The site on DNA topoisomerase IV from Gilvibacter poses a problem of mixed chemistry: its strands present aromatic and aliphatic side chains beside acidic and basic ones, with polar loops and short helical segments nearby. A binder has to cover the nonpolar surface while finding partners for the polar groups it buries. Here, substitutions in a 65-residue helical minibinder are tested one at a time against the parent, the best design up to that point. All structures and effects come from comparing computationally predicted interfaces, and none is measured.

Target sequence, possibly a single domain: MKKILLLSCCFILLFACQEPERDCPNFKTGTFTFEEFVGGELKQTTFVRNDSIEIDYYDEKIDTFSIRWINDCEYVMKNLRPKNQSEERPVHFKILKTEGDTYTFEYAMVIKKNKANKRYVRQGTAKKVSEETSRN

Starting binder: GKLSEEEMEEVAEELAQKYGANPKFFGFTAMYIVDEAEDVLDENPDEDDVEVLEEVAKRILEDEQ

This is the structural model for those sequences.
């Protein structure tokens, strides 16, 4: 009786120490959406990612980025045709959480201001909508 | 008038939307707008915050014809 209770307690402790694994590889490639609500209006970016390139589509516009994966959950994006100085800096992405067809990401950019660097960090949520890695 | 830092960020994010920035990067675009506007306001402290934010957003984001 006492030995069975002790073993059961150890099983509970082992399960309590486990975290769900992020399913980051599922989100490396495909077609995704990002949405943000600003000023009472919903705005959306659809983006297509393969192993090395992402193309963002929004409001009849296109941004194209190179991608370099650091590990399964982190990558660096760089705009290949920046239109202004805000687009010239690499953006660092980290997948924080995955759930079903959605992922939560943290992304960061360093901006030089007055001889000092400032680091800006934001979070967002994206949804995978298909496995397609190209769009016409 | 004068805006708090949070108010400037909110206005700048609305300006990023108004001038057609990539929605995925509204927050970063807004921070760039605020940083540039702060430099203008440091040199012109009597100017209105909202007017400077919009002038900066136009300069950065408006397409050239």
């Amino acid at each position: 009786m006492k030995k069975i209770l002790l073993l059961s307690c150890c099983f509970i402790l082992l399960f309590a120490c486990q975290e769900p694994e992020r399913d980051c590889p599922n989100f490396k490639t495909g077609t995704f959406t990002f949405e943000e609500f600003v000023g009472g209006e919903l705005k959306q970016t659809t983006f297509v990612r393969n192993d090395s390139i992402e193309i963002d589509y929004y409001d009849e516009k296109i941004d194209t980025f190179s991608i370099r994966w650091i590990n399964d959950c982190e990558y660096v994006m760089k705009n290949l045709r920046p239109k202004n100085q805000s687009e010239e800096r690499p953006v660092h992405f980290k997948i924080l959480k995955t759930e079903g067809d959605t992922y939560t990401f943290e992304y960061a950019m360093v901006i030089k201001k007055n001889k000092a660097n400032k680091r800006y960090v934001r979070q967002g949520t994206a949804k995978k909508v298909s496995e397609e890695t190209s769009r016409n | 008038g004068k805006l708090s830092e949070e108010e400037m960020e909110e206005v700048a994010e609305e300006l990023a939307q108004k001038y057609g920035a990539n929605p995925k990067f509204f927050g970063f675009t807004a921070m760039y707008i605020v940083d540039e506007a702060e430099d203008v306001l440091d040199e012109n402290p009597d100017e209105d915050d909202v007017e400077v934010l919009e002038e900066v957003a136009k300069r950065i984001l408006e397409d050239e014809q």

## Variant 1: N22F

With N22F, the modelled interface deteriorates sharply. Binder N22, in the loop between helices 1 and 2, hydrogen-bonds to target T45, D56 and D63 and rests against Y58. Phenylalanine touches target D56, Y58, K61 and D63 but forms none of these bonds, probably leaving the carboxylates covered and unpartnered.

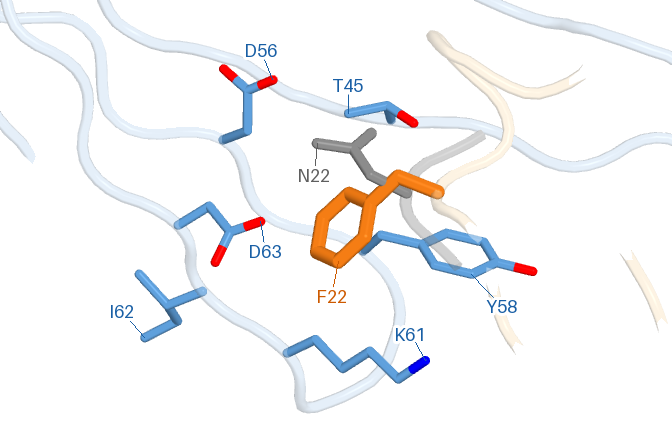
N22F near target T45, D56, Y58 and D63, with the old side chain gray, the new one orange and target residues blue. Throughout, dashed lines are the polar contacts of just the one model drawn; the description keeps to bonds found in a majority of the models.

## Variant 2: K24L

K24L is predicted to be tolerated, with no clear gain, so the parent stays. Leucine gives up this loop lysine's salt bridges to target E54 and D56 and trades contact with F47 for F105. It still lies against target F34 and T45 and keeps the backbone hydrogen bonds to T45 and Y107, which may matter more than the charge.

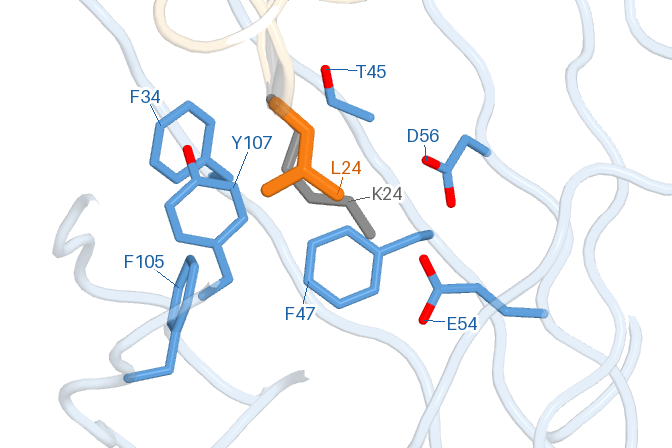
K24L among target F34, T45, F47, E54, D56 and F105.

## Variant 3: N22I

N22I comes out behind in the prediction. Isoleucine contacts target D63, F65 and E87, while the hydrogen bonds to T45, D56 and D63 disappear. A smaller hydrocarbon apparently cannot replace the amide either.

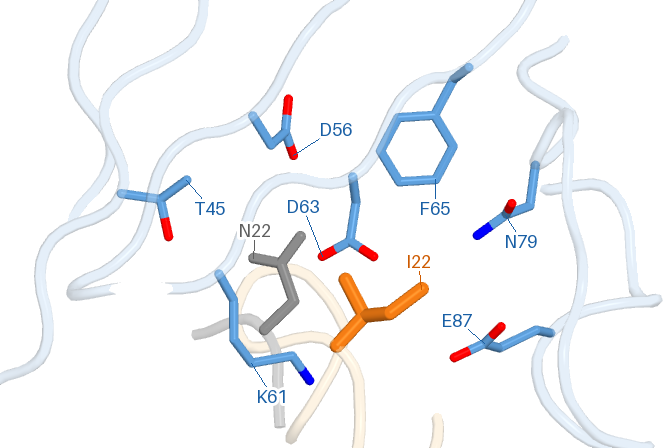
N22I near target T45, D56, D63, F65 and E87.

## Variant 4: E64F

Predicted affinity increases with E64F, which becomes the parent. The glutamate, near the binder's C terminus, has no lasting contact with the target. Phenylalanine lies along target K83, N84, Q85 and E88, and its backbone hydrogen-bonds to that of K83. The ring probably anchors a loose tail against the nonpolar parts of these side chains.

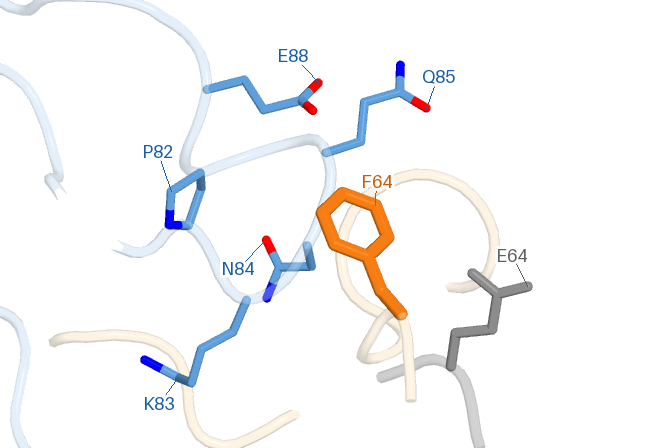
E64F beside target K83, N84, Q85 and E88, with the old binder overlaid on the new pose.

## Variant 5: D35M

D35M is predicted to be harmful. In helix 2, the aspartate forms a salt bridge and a backbone hydrogen bond with target K113, and a hydrogen bond with Y120. Methionine retains only nonpolar contact with target I111 and K113, suggesting that this basic patch prefers a carboxylate.

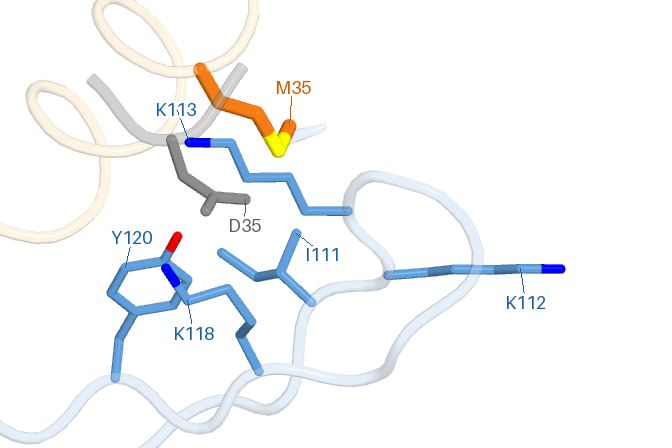
D35M near target I111, K113, K118 and Y120.

## Variant 6: D63E

D63E leaves the modelled interface essentially unchanged and is not adopted. Either acid at this position in the binder's tail only grazes target K83 and N84, so the extra methylene seems to have little to act on.

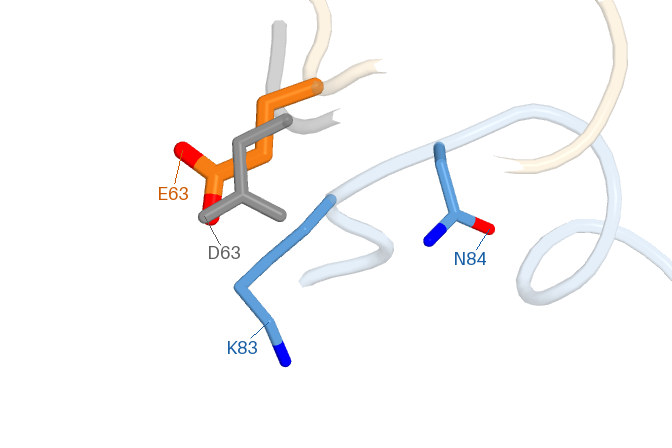
D63E beside target K83 and N84.

## Variant 7: D39S

D39S is predicted to be harmless, and the parent is retained. Serine in helix 2 loses the aspartate's salt bridge to target K113 and hardly reaches that residue. Binder D35 also pairs with K113, which may make this bridge dispensable.

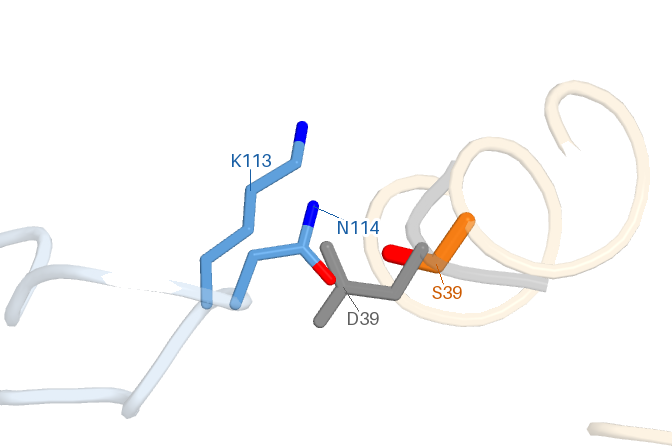
D39S near target K113 and N114.

## Variant 8: N22M

Predicted affinity decreases steeply with N22M. Methionine fits against target Y58, D63 and F65 but makes none of the asparagine's hydrogen bonds. Flexibility appears to be no remedy for the missing polar group.

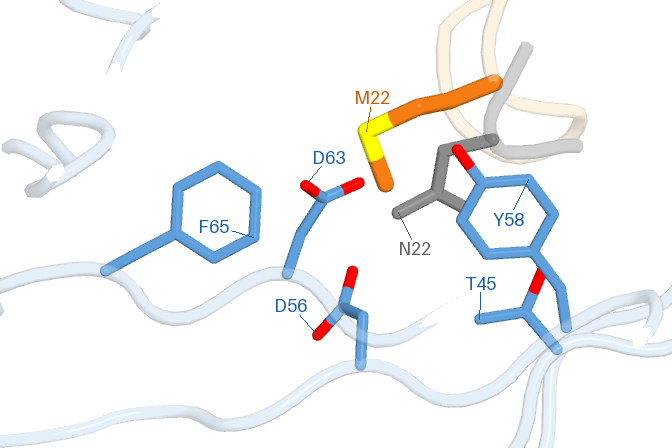
N22M among target T45, D56, Y58, D63 and F65.

## Variant 9: N22Q

The modelled interface deteriorates with N22Q. Glutamine preserves the hydrogen bond to target D56 and contact with Y58, but loses the bonds to T45 and D63. The amide is the same, so its longer reach is the likely problem.

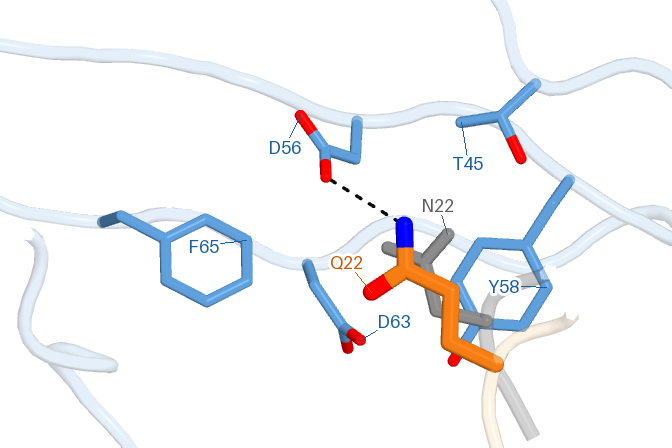
N22Q near target T45, D56, Y58 and D63.

## Variant 10: N22Y

N22Y falls far behind in the prediction. Tyrosine hydrogen-bonds to target D56 and leans on D56 and Y58, again without bonds to T45 or D63. Every replacement tried here breaks up the asparagine's network, although the contacts do not fully explain why some cost more than others.

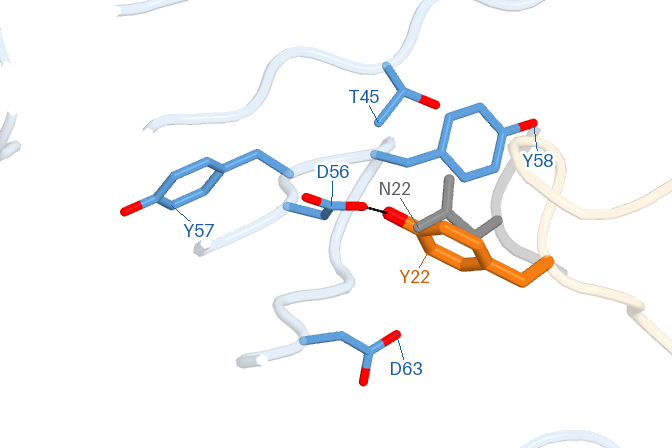
N22Y near target T45, D56, Y58 and D63.

## Variant 11: F28L

F28L is predicted to be advantageous and joins E64F in the parent. The phenylalanine, early in helix 2, contacts target V91, Y107 and M109. Leucine leaves V91, keeps the other two and adds A108, Y120 and V121. A smaller, branched side chain may let the helix settle better against these strands.

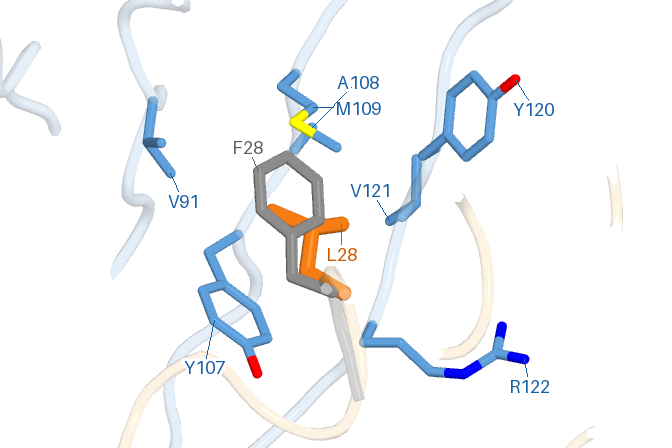
F28L among target V91, Y107, A108, M109, Y120 and V121.

## Variant 12: K24R

K24R is predicted to be damaging. Arginine keeps the salt bridges to target E54 and D56, but loses contact with F34 and T45 and the backbone hydrogen bonds to T45 and Y107. It also approaches the like charge of target R49. Since leucine is tolerated, fit and backbone pairing seem more important here than positive charge.

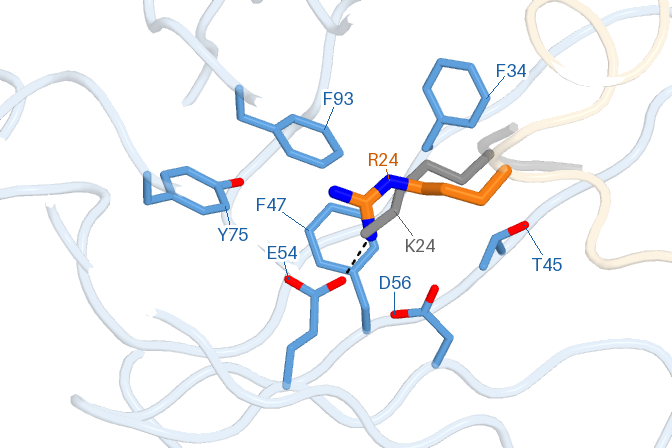
K24R among target F34, T45, F47, E54, D56 and F93.

## Variant 13: E36L

Predicted affinity decreases greatly with E36L. Binder E36, in helix 2, forms a salt bridge with target K113, whereas leucine makes no persistent contact. Binder E38 picks up K113, but L28 loses target A108 and V121, and Y32 loses its hydrogen bond to Q85. The helix may have shifted, since D39S suggests that losing a bridge to K113 need not be costly in itself.

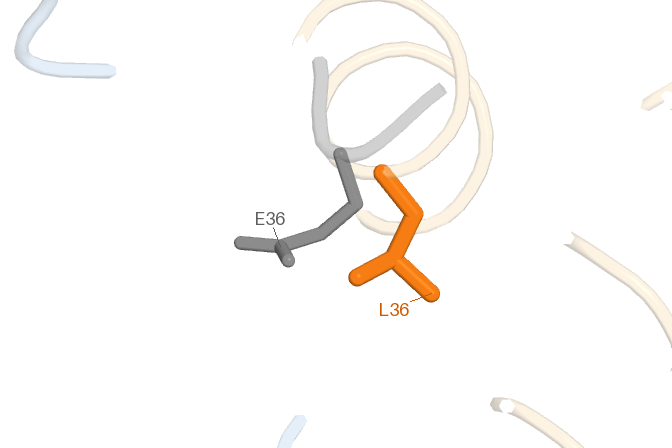
E36L, with the old binder overlaid on the new pose and no target residue near enough to draw.

## Variant 14: Y32W

The modelled interface improves with Y32W, which is carried forward alongside E64F and F28L. The helix 2 tyrosine hydrogen-bonds to target Q85 and contacts M109 and I111. Tryptophan gives up that bond but spans target Q85, S86, M109, I111 and Y120, and its broader surface plausibly outweighs the loss. Binder G27 and D63 also gain hydrogen bonds, to target R122 and N84 respectively.

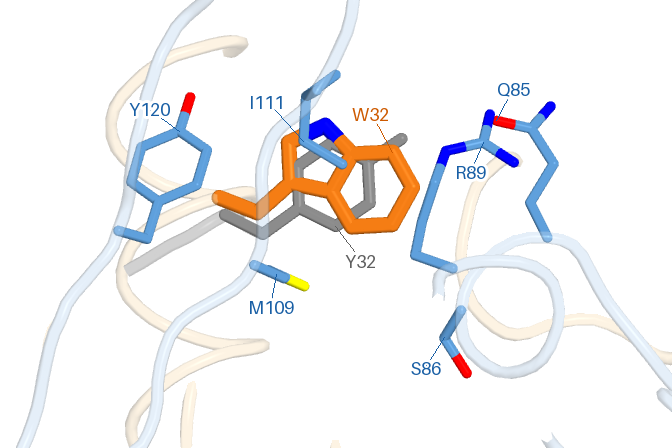
Y32W among target Q85, S86, M109, I111 and Y120.

## Variant 15: Q17V

Q17V comes out level in the prediction and is not kept. Valine in helix 1 maintains contact with target V38 and K43 but drops the hydrogen bond to E41, which therefore appears to contribute little.

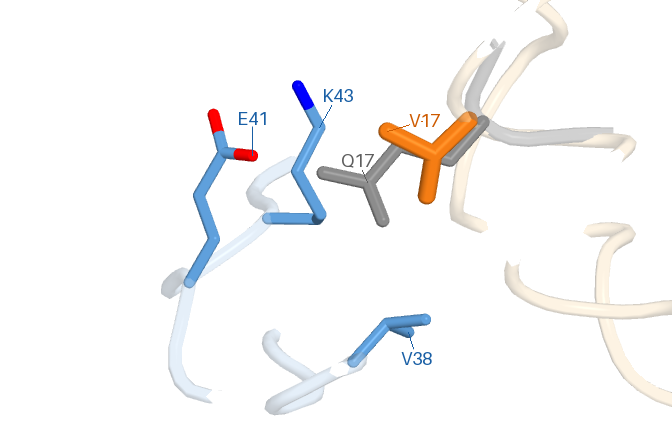
Q17V near target V38, E41 and K43.

## Variant 16: D49H

Predicted affinity is about the same with D49H, so the parent stands. Neither side chain at this helix 3 position engages the target consistently, in keeping with the lack of effect.

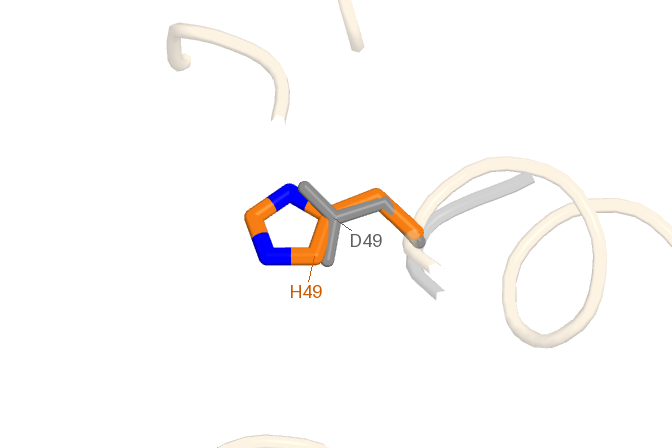
D49H, with no target residue near enough to draw.

## The final design

The best design is F28L+Y32W+E64F. It comes out far ahead of the starting binder in the prediction, and its interface is modelled with confidence.

Final binder: GKLSEEEMEEVAEELAQKYGANPKFFGLTAMWIVDEAEDVLDENPDEDDVEVLEEVAKRILEDFQ

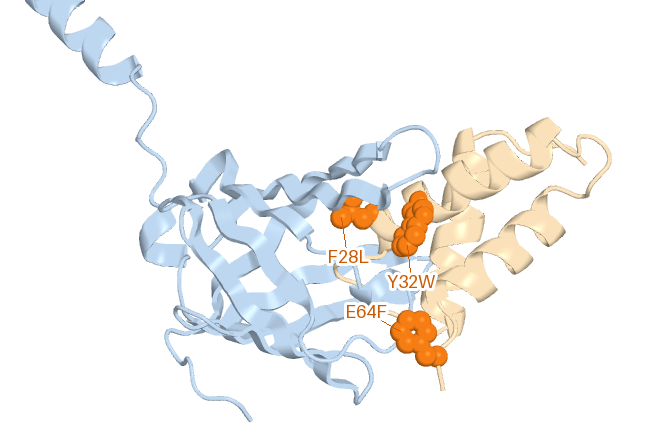
The final complex, with the target pale blue, the binder pale orange and the side chains that differ from the start as orange spheres.

## What the predictions favor

In the binder's first loop, the predictions favor asparagine at 22, whose short amide reaches target T45, D56 and D63; longer, aromatic and aliphatic replacements are best avoided. Position 24 accepts lysine or leucine, which preserve backbone bonds to target T45 and Y107, but disfavors arginine. Binder P23, F25 and F26 add nonpolar contact, though they remain untested.

Along helix 2, the predictions favor leucine at 28 and tryptophan at 32, covering the surface around target Y107, M109, I111 and Y120. They also favor keeping the acids at 35 and 36, near target K113, over the hydrophobic replacements tried. In the tail, phenylalanine at 64 suits the stretch from target K83 to E88. Binder positions 17, 39, 49 and 63 tolerate the substitutions tested, with no predicted gain.